# A nanobody against a Spo0E-like protein: reviewing the interface mutation by mutation

A helical surface that mixes glutamates with exposed hydrophobic side chains poses a chemical problem: a binder has to cover the nonpolar patches without leaving the neighboring carboxylates and amides short of hydrogen-bond partners. The surface here belongs to the Spo0E-like sporulation regulatory protein of Caloranaerobacter azorensis, and the binder is a nanobody (VHH). All structures and binding effects described are model predictions, and experiments might show something different.

Target sequence: MDLLQSIRQAEIQLEVAESIFNHAEDPELIDIAIIDMLSAEKKLNRLRKLAKKEGVKSGNYITSFR

Starting nanobody: QVQLQESGGGLVQAGGSLRLSCAVSGITVSSALMYWYRQAPGKQRELVAIIGTRGRTHYADSAKGRFTISRDNTKNTVYLQMDNLKPEDTAVYYCNALFNHRTYWGQGTQVTVSS

Predicted structure:
């Protein structure tokens, strides 16, 4: 899975957890959602830093059939 | 274009209060999950508070009982009321929004609490 796809997946996972935070009524589901939101935000931060670093150096990236 | 602009930071004595504002354009704050984060020099960014689209709030342990997140939908603005400030609250405070699979950050506002 490439880095852009990983960022996109983490953004979707974050939004799912935040939908649960907004709509769930079970206190344990809300607590789990908060854990997932914070964890996903940390993951996004790391992935975005890596993408910035790799984007500067991977401006030469090539598709597999070129 | 989505923009978040924090304001209201400054220098305050311990025990004092500040109210931070996050003015938002390009999205409606009631449709986004809104966060306050902070980052002290040499430390990792940490969560302070969350307000959900339905108004549910959550606070980090360091903020509970002292800080209040709120929003004003007519001004499209999110607030952080900070009371009983301590030197350890010294940090750059960031507003953050999650909307439609995307996250948006402001540039931050400096809060400095002197002893």
């Amino acid at each position: 899975m490439d880095l852009l796809q990983s960022i996109r997946q983490a953004e979707i996972q974050l939004e799912v957890a935040e939908s649960i935070f907004n709509h769930a009524e079970d206190p344990e589901l809300i607590d789990i959602a908060i854990i997932d939101m914070l964890s996903a935000e940390k993951k996004l931060n790391r992935l975005r830093k890596l993408a910035k670093k790799e984007g500067v150096k991977s401006g030469n990236y090539i598709t597999s059939f070129r | 274009q989505v923009q978040l602009q924090e304001s209201g930071g400054g220098l305050v004595q311990a025990g004092g209060s500040l109210r931070l504002s996050c003015a938002v354009s390009g999205i409606t704050v009631s449709s986004a999950l809104m966060y306050w984060y902070r980052q002290a020099p040499g430390k990792q960014r940490e969560l302070v508070a969350i307000i959900g689209t339905r108004g549910r709030t959550h606070y980090a342990d360091s903020a509970k009982g002292r800080f209040t997140i709120s929003r004003d939908n007519t001004k499209n603005t999110v607030y952080l009321q900070m009371d009983n400030l301590k030197p350890e609250d010294t940090a750059v405070y960031y507003c953050n929004a999650l909307f439609n699979h995307r996250t948006y950050w402001g540039q931050g506002t400096q809060v400095t609490v002197s002893s």

Residues are numbered sequentially along each chain, without an antibody numbering scheme. In the starting model, the nanobody's CDR1 faces the target's Glu18, CDR2 covers the region around the target's Phe21 and Asn22, and CDR3 reaches the target's Leu14 and Glu15. Every mutation is in the nanobody, and each mutant is built on and compared with the baseline, the best design up to that point.

## 1. Alanine at position 56

With alanine in place of Arg56 in CDR2, the predicted effect is negative. The arginine hydrogen-bonds to the target backbone at Phe21 and Ala24 and lies against the target's Phe21 and Ile30. A methyl group has neither that reach nor any donors, and the mutant cannot be placed reliably on the target.

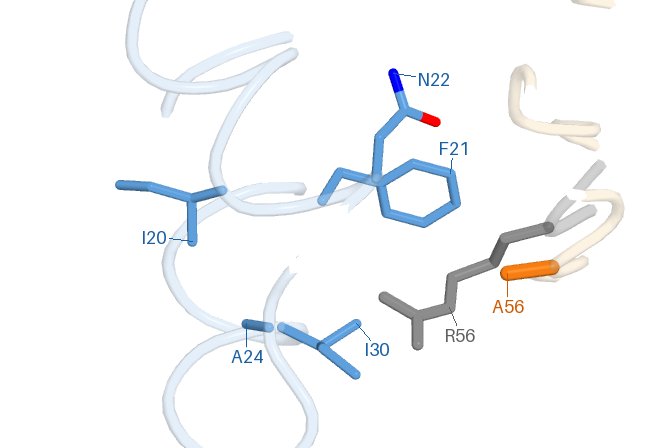
Alanine in place of Arg56 near the target's Phe21, Ala24 and Ile30, with the old side chain gray, the new one orange and target residues blue. Here and below, any dashes link polar atoms that lie close in one sampled model; the text counts only contacts that most of the models share.

## 2. Isoleucine at position 56

Isoleucine in place of Arg56 is disfavored by the calculation. Again no dependable binding geometry emerges. Isoleucine offers more nonpolar surface than alanine but no side-chain hydrogen bonds, which suggests that hydrophobicity alone cannot replace the arginine.

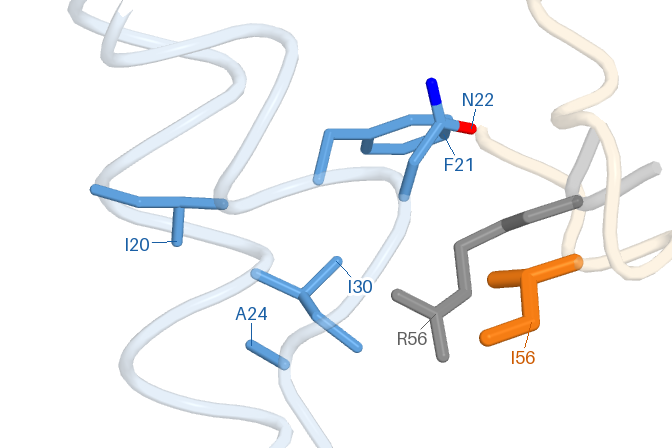
Isoleucine in place of Arg56, with the target's Phe21, Ala24 and Ile30.

## 3. Positions 54, 102 and 103

This mutant has isoleucine in place of Arg54 in CDR2, plus tyrosine in place of Arg102 and serine in place of Thr103 in CDR3. The predicted effect is positive, and all three mutations enter the baseline.

Position 54 trades a hydrogen bond to the target's His23 for packing against its Asn22. Tyr102 rests on the target's Arg48, where Arg102, of like charge, had no lasting contact. Ser103 hydrogen-bonds to the target's Glu41, which threonine only grazed. Elsewhere, the nanobody's Ile50 and His101 gain contacts with the target's Ile34 and Glu11, while its Leu47 and Leu98 lose the target's Leu38 and Glu18. No single mutation can be credited from this comparison.

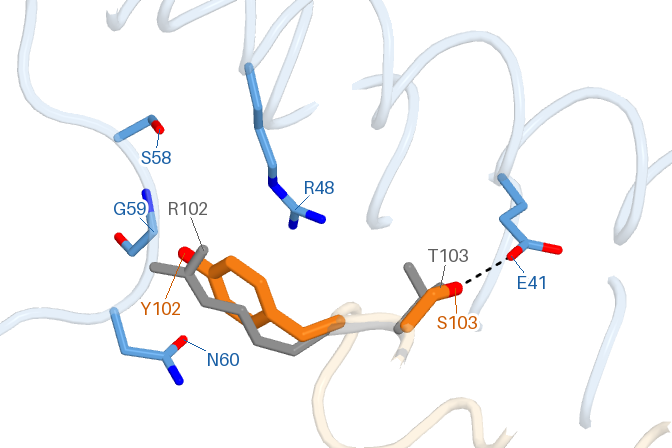
Tyrosine in place of Arg102 and serine in place of Thr103 near the target's Glu41 and Arg48, with the old binder laid onto the new pose.

## 4. Alanine at position 58

Alanine in place of His58 in CDR2 leaves the prediction essentially unchanged, so histidine stays. The ring touches the target's Phe21 and Ile34, whereas alanine reaches only Phe21. The lost contact appears dispensable, perhaps because the nanobody's Ile50 also covers Ile34.

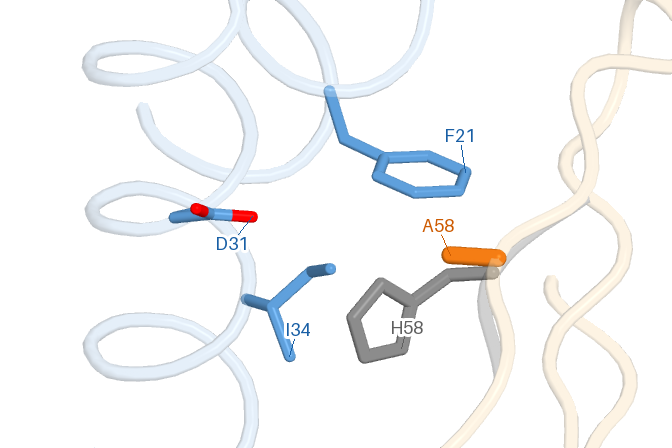
Alanine in place of His58, with the target's Phe21 and Ile34.

## 5. Positions 33, 56 and 57

Arginine in place of Leu33 in CDR1, alanine in place of Arg56 and serine in place of Thr57 are together strongly disfavored. The model finds no trustworthy arrangement of the complex. Leu33 sits against the target's Glu18, Phe21 and Met37, where a long, charged side chain may fit poorly, while Thr57 only brushes Phe21. Alanine at 56 is already unfavorable alone, so the other mutations cannot be judged separately.

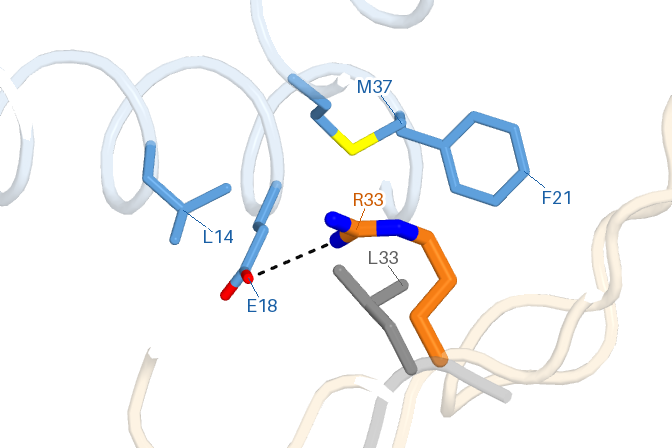
Arginine in place of Leu33, with the target's Glu18, Phe21 and Met37.

## 6. Alanine at position 103

The calculation disfavors alanine in place of Ser103. Removing the hydroxyl removes the hydrogen bond to the target's Glu41 and leaves only a glancing contact. That carboxylate probably benefits from a polar partner nearby.

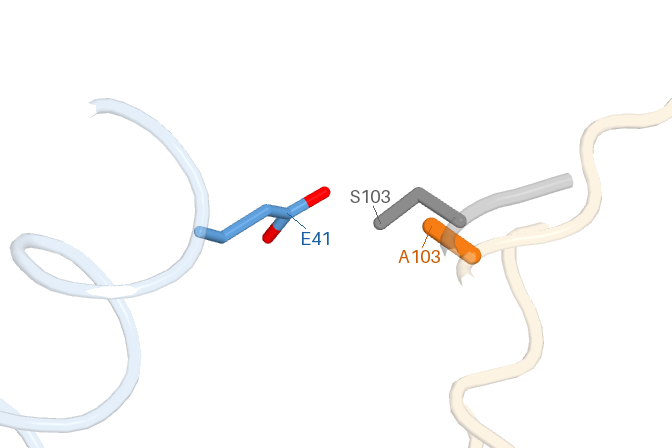
Alanine in place of Ser103, with the target's Glu41.

## 7. Positions 53, 54 and 96

For lysine in place of Thr53, tryptophan in place of Ile54 and phenylalanine in place of Asn96, the combined predicted effect is negative. Lys53 keeps the backbone hydrogen bond to the target's Asn22 but loses the side-chain one. Trp54 spreads over the target's Asn22 and His23, and Phe96 in CDR3 presses against its Glu41.

The nanobody's Leu47 regains the target's Leu38, but Ser103 loses its bond to Glu41, and Leu33 and Tyr35 leave the target's Met37. The added bulk apparently fails to repay these losses.

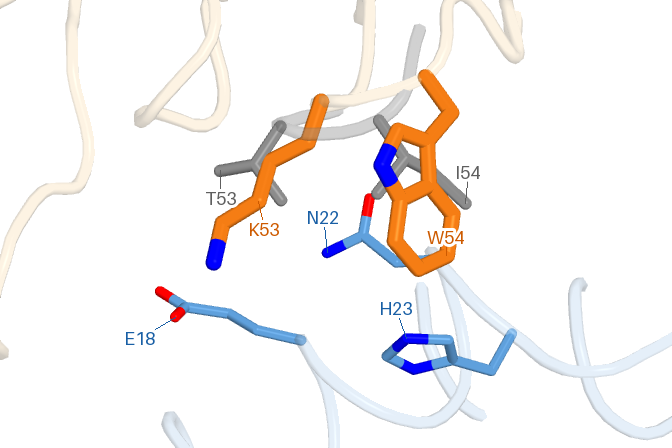
Lysine in place of Thr53 and tryptophan in place of Ile54, with the target's Asn22 and His23.

## 8. Positions 35, 50 and 53

Glutamate in place of Tyr35 in CDR1, with asparagine in place of Ile50 and phenylalanine in place of Thr53 in CDR2, has a large negative predicted effect. The mutant's position on the target is uncertain. Tyr35 and Ile50 cover the target's Met37, Phe21 and Ile34, so their replacements bring polarity to a nonpolar patch and negative charge to an acidic face. Phenylalanine also lacks the hydroxyl that bonds to the target's Asn22. Any of these could contribute.

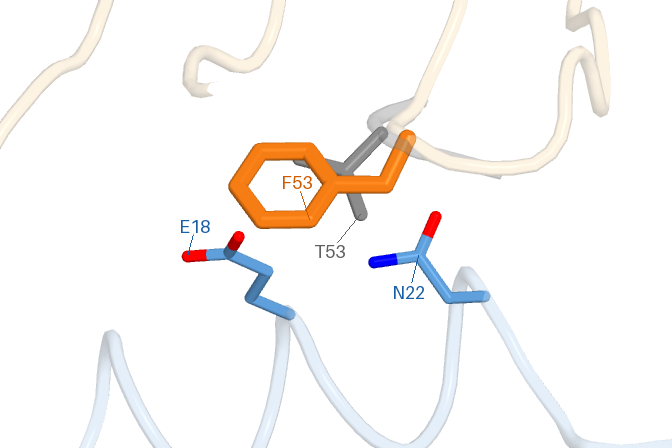
Phenylalanine in place of Thr53 near the target's Glu18 and Asn22, with the mutant laid onto the earlier design's pose.

## 9. Positions 35, 50 and 53 again

With leucine in place of Tyr35, leucine in place of Ile50 and proline in place of Thr53, the predicted effect is about neutral, and the baseline stands. Leu35 just reaches the target's Leu38, Leu50 keeps Phe21 but not Ile34, and Pro53 touches Asn22 without hydrogen bonding. The nanobody's Leu33 and His58 also lose their contact with Phe21, and Leu33 its contact with Glu18. The thinner interface does not explain the even result, though keeping 35 and 50 nonpolar and 53 compact may help.

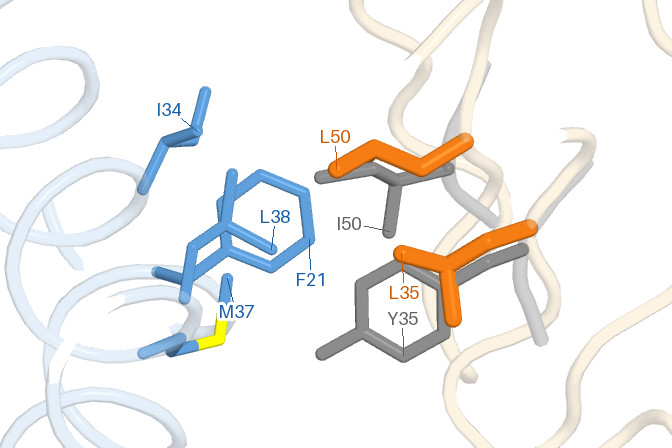
Leucine in place of both Ile50 and Tyr35, with the target's Phe21, Ile34, Met37 and Leu38.

## 10. Leucine at position 56

Leucine in place of Arg56 is heavily disfavored. As with alanine and isoleucine, the model cannot settle on a complex. Leucine might suit the target's Phe21 and Ile30, but offers its backbone no donor.

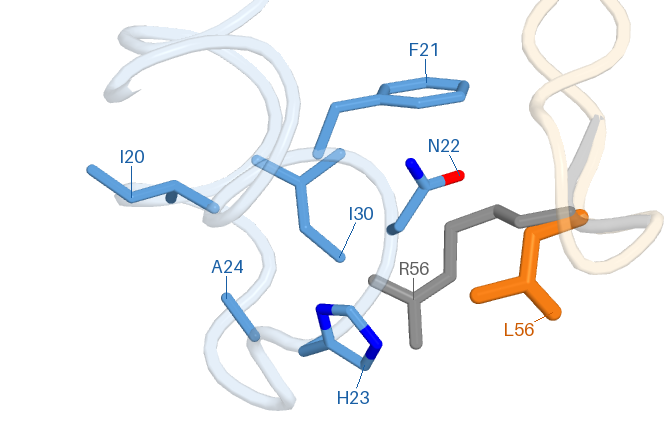
Leucine in place of Arg56 near the target's Phe21, Ala24 and Ile30, with the mutant laid onto the earlier design's pose.

## 11. Serine at position 53

Serine in place of Thr53 makes no appreciable difference to the prediction, and threonine is retained. Both residues hydrogen-bond to the target's Asn22 through backbone and side chain, so threonine's methyl group seems to add little.

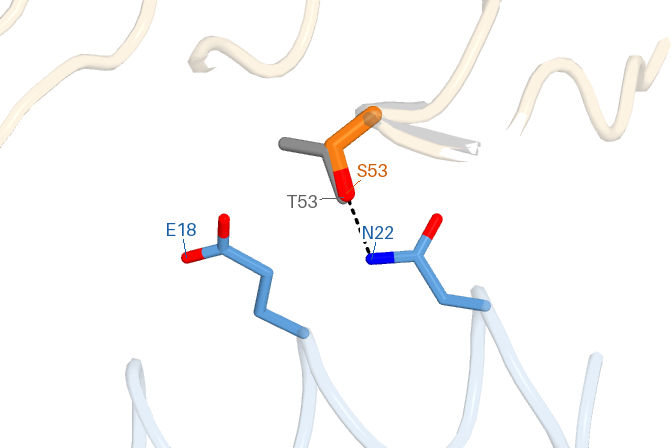
Serine in place of Thr53, with the target's Glu18 and Asn22.

## 12. Asparagine at position 53

The predicted effect of asparagine in place of Thr53 is negative. The backbone bond to the target's Asn22 survives, but the amide merely leans on that residue. Since the proline-containing mutant tolerates losing the hydrogen bonds, size and shape may matter as much as bonding here.

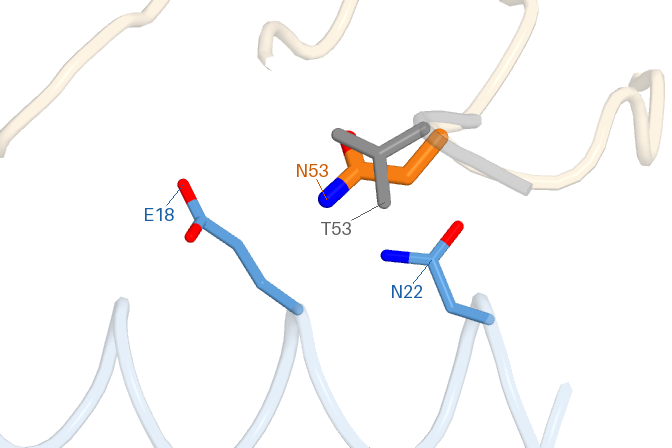
Asparagine in place of Thr53, with the target's Glu18 and Asn22.

## 13. Glycine at position 56

Glycine in place of Arg56 is disfavored. Only a faint contact with the target's Phe21 remains, while the bonds to its backbone and the packing against its Ile30 disappear. This supports the inference that arginine's length and donors work together.

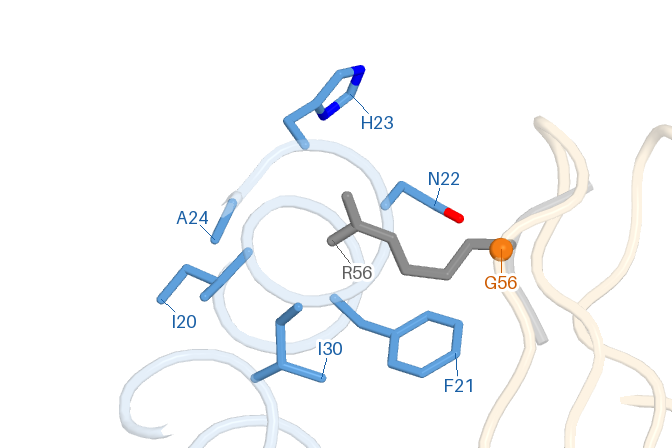
Glycine in place of Arg56, with the target's Phe21, Ala24 and Ile30.

## 14. Threonine at position 33

Threonine in place of Leu33 has a large positive predicted effect and joins the baseline. Leucine lies against the target's Glu18, Phe21 and Met37, while threonine gives up that packing and hydrogen-bonds to Glu18. The nanobody's Leu98 regains contact with Glu18, although Arg56 slips off the target's Ile30. A compact hydroxyl-bearing residue probably suits the carboxylate better than a hydrocarbon that shields it from water without bonding to it.

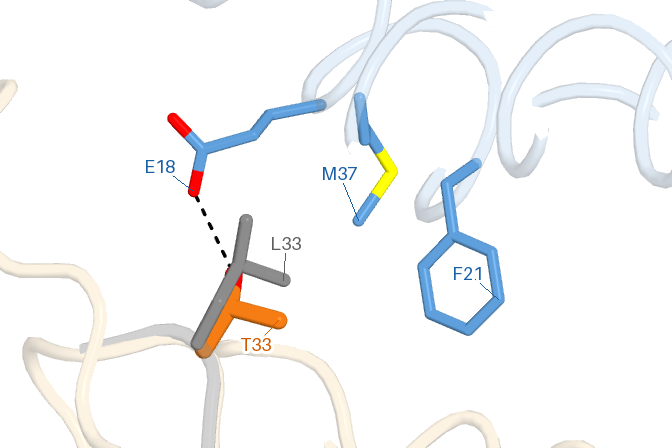
Threonine in place of Leu33, with the target's Glu18, Phe21 and Met37.

## 15. Tyrosine at position 33

The calculation disfavors tyrosine in place of Thr33. Tyrosine touches the target's Glu18, Phe21 and Asn22 and hydrogen-bonds to Asn22 and the backbone of Glu18. However, the bond to the Glu18 side chain is gone, as is Leu98's contact with that residue. A short donor aimed at the carboxylate seems worth more than broader contact.

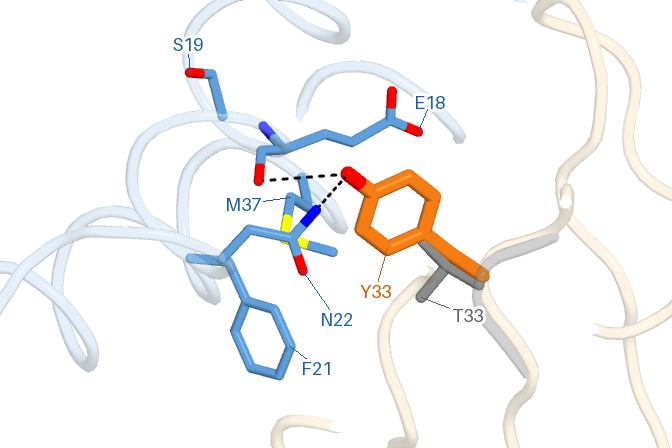
Tyrosine in place of Thr33, with the target's Glu18, Phe21 and Asn22.

## 16. Histidine at position 99

Histidine in place of Phe99 in CDR3 is neither favored nor disfavored, and is not carried forward. Neither ring makes lasting contact with the target. The neighboring Leu98 picks up the target's Glu41, with no evident benefit.

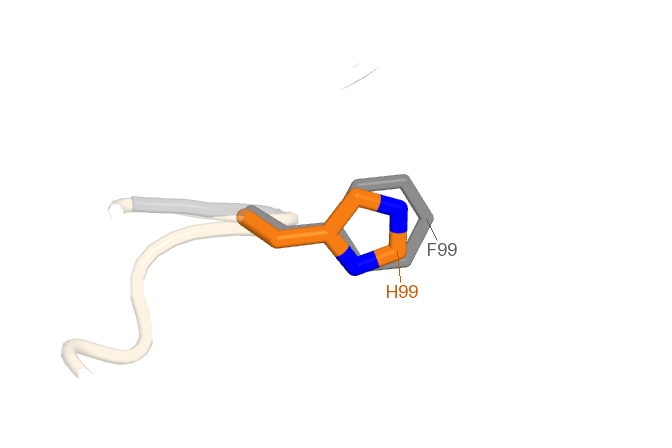
Histidine in place of Phe99, with no target residue close enough to be drawn.

## 17. Asparagine at position 103

Asparagine in place of Ser103 is favored by the calculation and becomes part of the baseline. It stays against the target's Glu41 but lacks serine's hydrogen bond. Instead, the nanobody's Tyr35 now touches and hydrogen-bonds to Glu41, and Leu98 also moves into contact. The gain may therefore be indirect, with the carboxylate finding a partner that it does not gain in the alanine mutant.

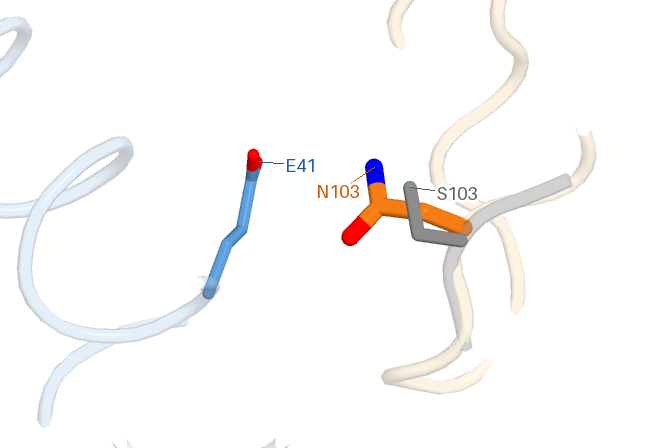
Asparagine in place of Ser103, with the target's Glu41.

## 18. Positions 56, 98 and 101

Tyrosine in place of Arg56, aspartate in place of Leu98 and glutamate in place of His101 give a sharply negative predicted effect. No credible complex results. Leu98 lies among the target's Leu14, Glu18 and Glu41, while His101 touches its Glu11 and hydrogen-bonds to its Glu15 and, through the nanobody backbone, its Arg48. New carboxylates here would be expected to repel the glutamates, but losing Arg56 could also account for the result.

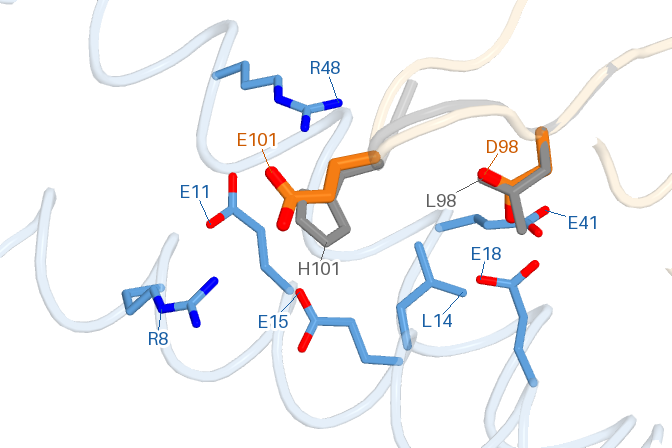
Glutamate in place of His101 and aspartate in place of Leu98 near the target's Glu11, Leu14, Glu15, Glu18 and Glu41, with the mutant laid onto the earlier design's pose.

## 19. Positions 53, 56 and 103

Glycine in place of Thr53, asparagine in place of Arg56 and isoleucine in place of Asn103 are disfavored as a set. Gly53 loses the hydrogen bond to the target's Asn22. Asn56 bonds to Asn22 and the backbone of Phe21, but falls short of the target's Ala24 and Ile30. Ile103 still meets the target's Glu41, while Leu98 loses both Glu18 and Glu41. The penalty cannot be assigned to one mutation.

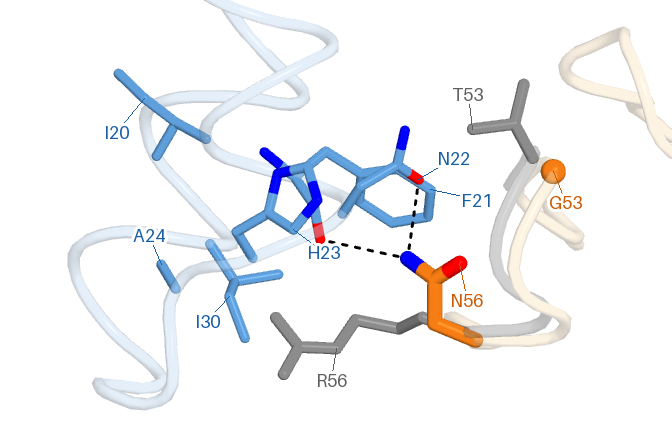
Asparagine in place of Arg56 and glycine in place of Thr53, with the target's Phe21, Asn22, Ala24 and Ile30.

## The resulting design

The best design overall is mutant 17, which differs from the start by Thr33, Ile54, Tyr102 and Asn103. The calculation strongly favors it over the starting nanobody and models its interface with confidence.

Final nanobody: QVQLQESGGGLVQAGGSLRLSCAVSGITVSSATMYWYRQAPGKQRELVAIIGTIGRTHYADSAKGRFTISRDNTKNTVYLQMDNLKPEDTAVYYCNALFNHYNYWGQGTQVTVSS

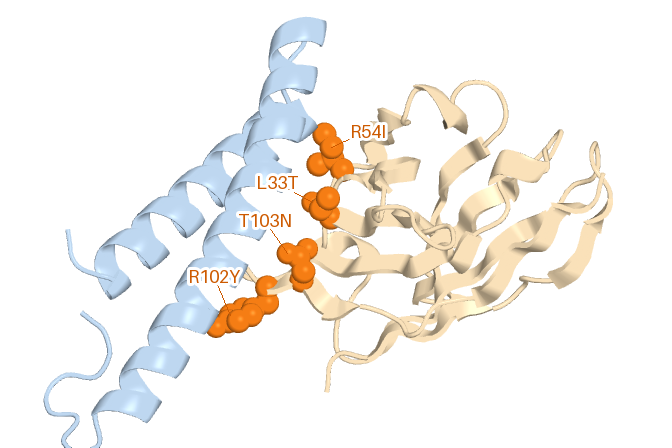
The whole final complex, with the target pale blue, the binder pale orange and the side chains that differ from the start as orange spheres.

## What this target wants

The predictions most consistently favor arginine at nanobody position 56, where it bonds to the target backbone at Phe21 and Ala24 and covers Phe21 and Ile30. Every mutant lacking it is disfavored. They also favor compact side chains facing the target's Glu18 and Asn22: threonine at 33, and threonine or serine at 53. Tyrosine at 33 and asparagine at 53 fare worse.

Around the target's Glu41, the calculation prefers a polar residue at 103, asparagine over serine and serine over alanine, with Tyr35 supplying the hydrogen bond in the final model. The nanobody's Ile50 and Tyr35 cover the target's Phe21, Ile34 and Met37, while Leu98, His101 and Tyr102 meet the target's Leu14, Glu15 and Arg48, respectively. These roles are less certain, since those positions change only in combination. Positions 58 and 99 tolerate the substitutions tried.

The predictions argue against replacing Arg56, against adding bulk at 33 or 53 simply to gain contact and, more tentatively, against placing acidic residues opposite this glutamate-rich face.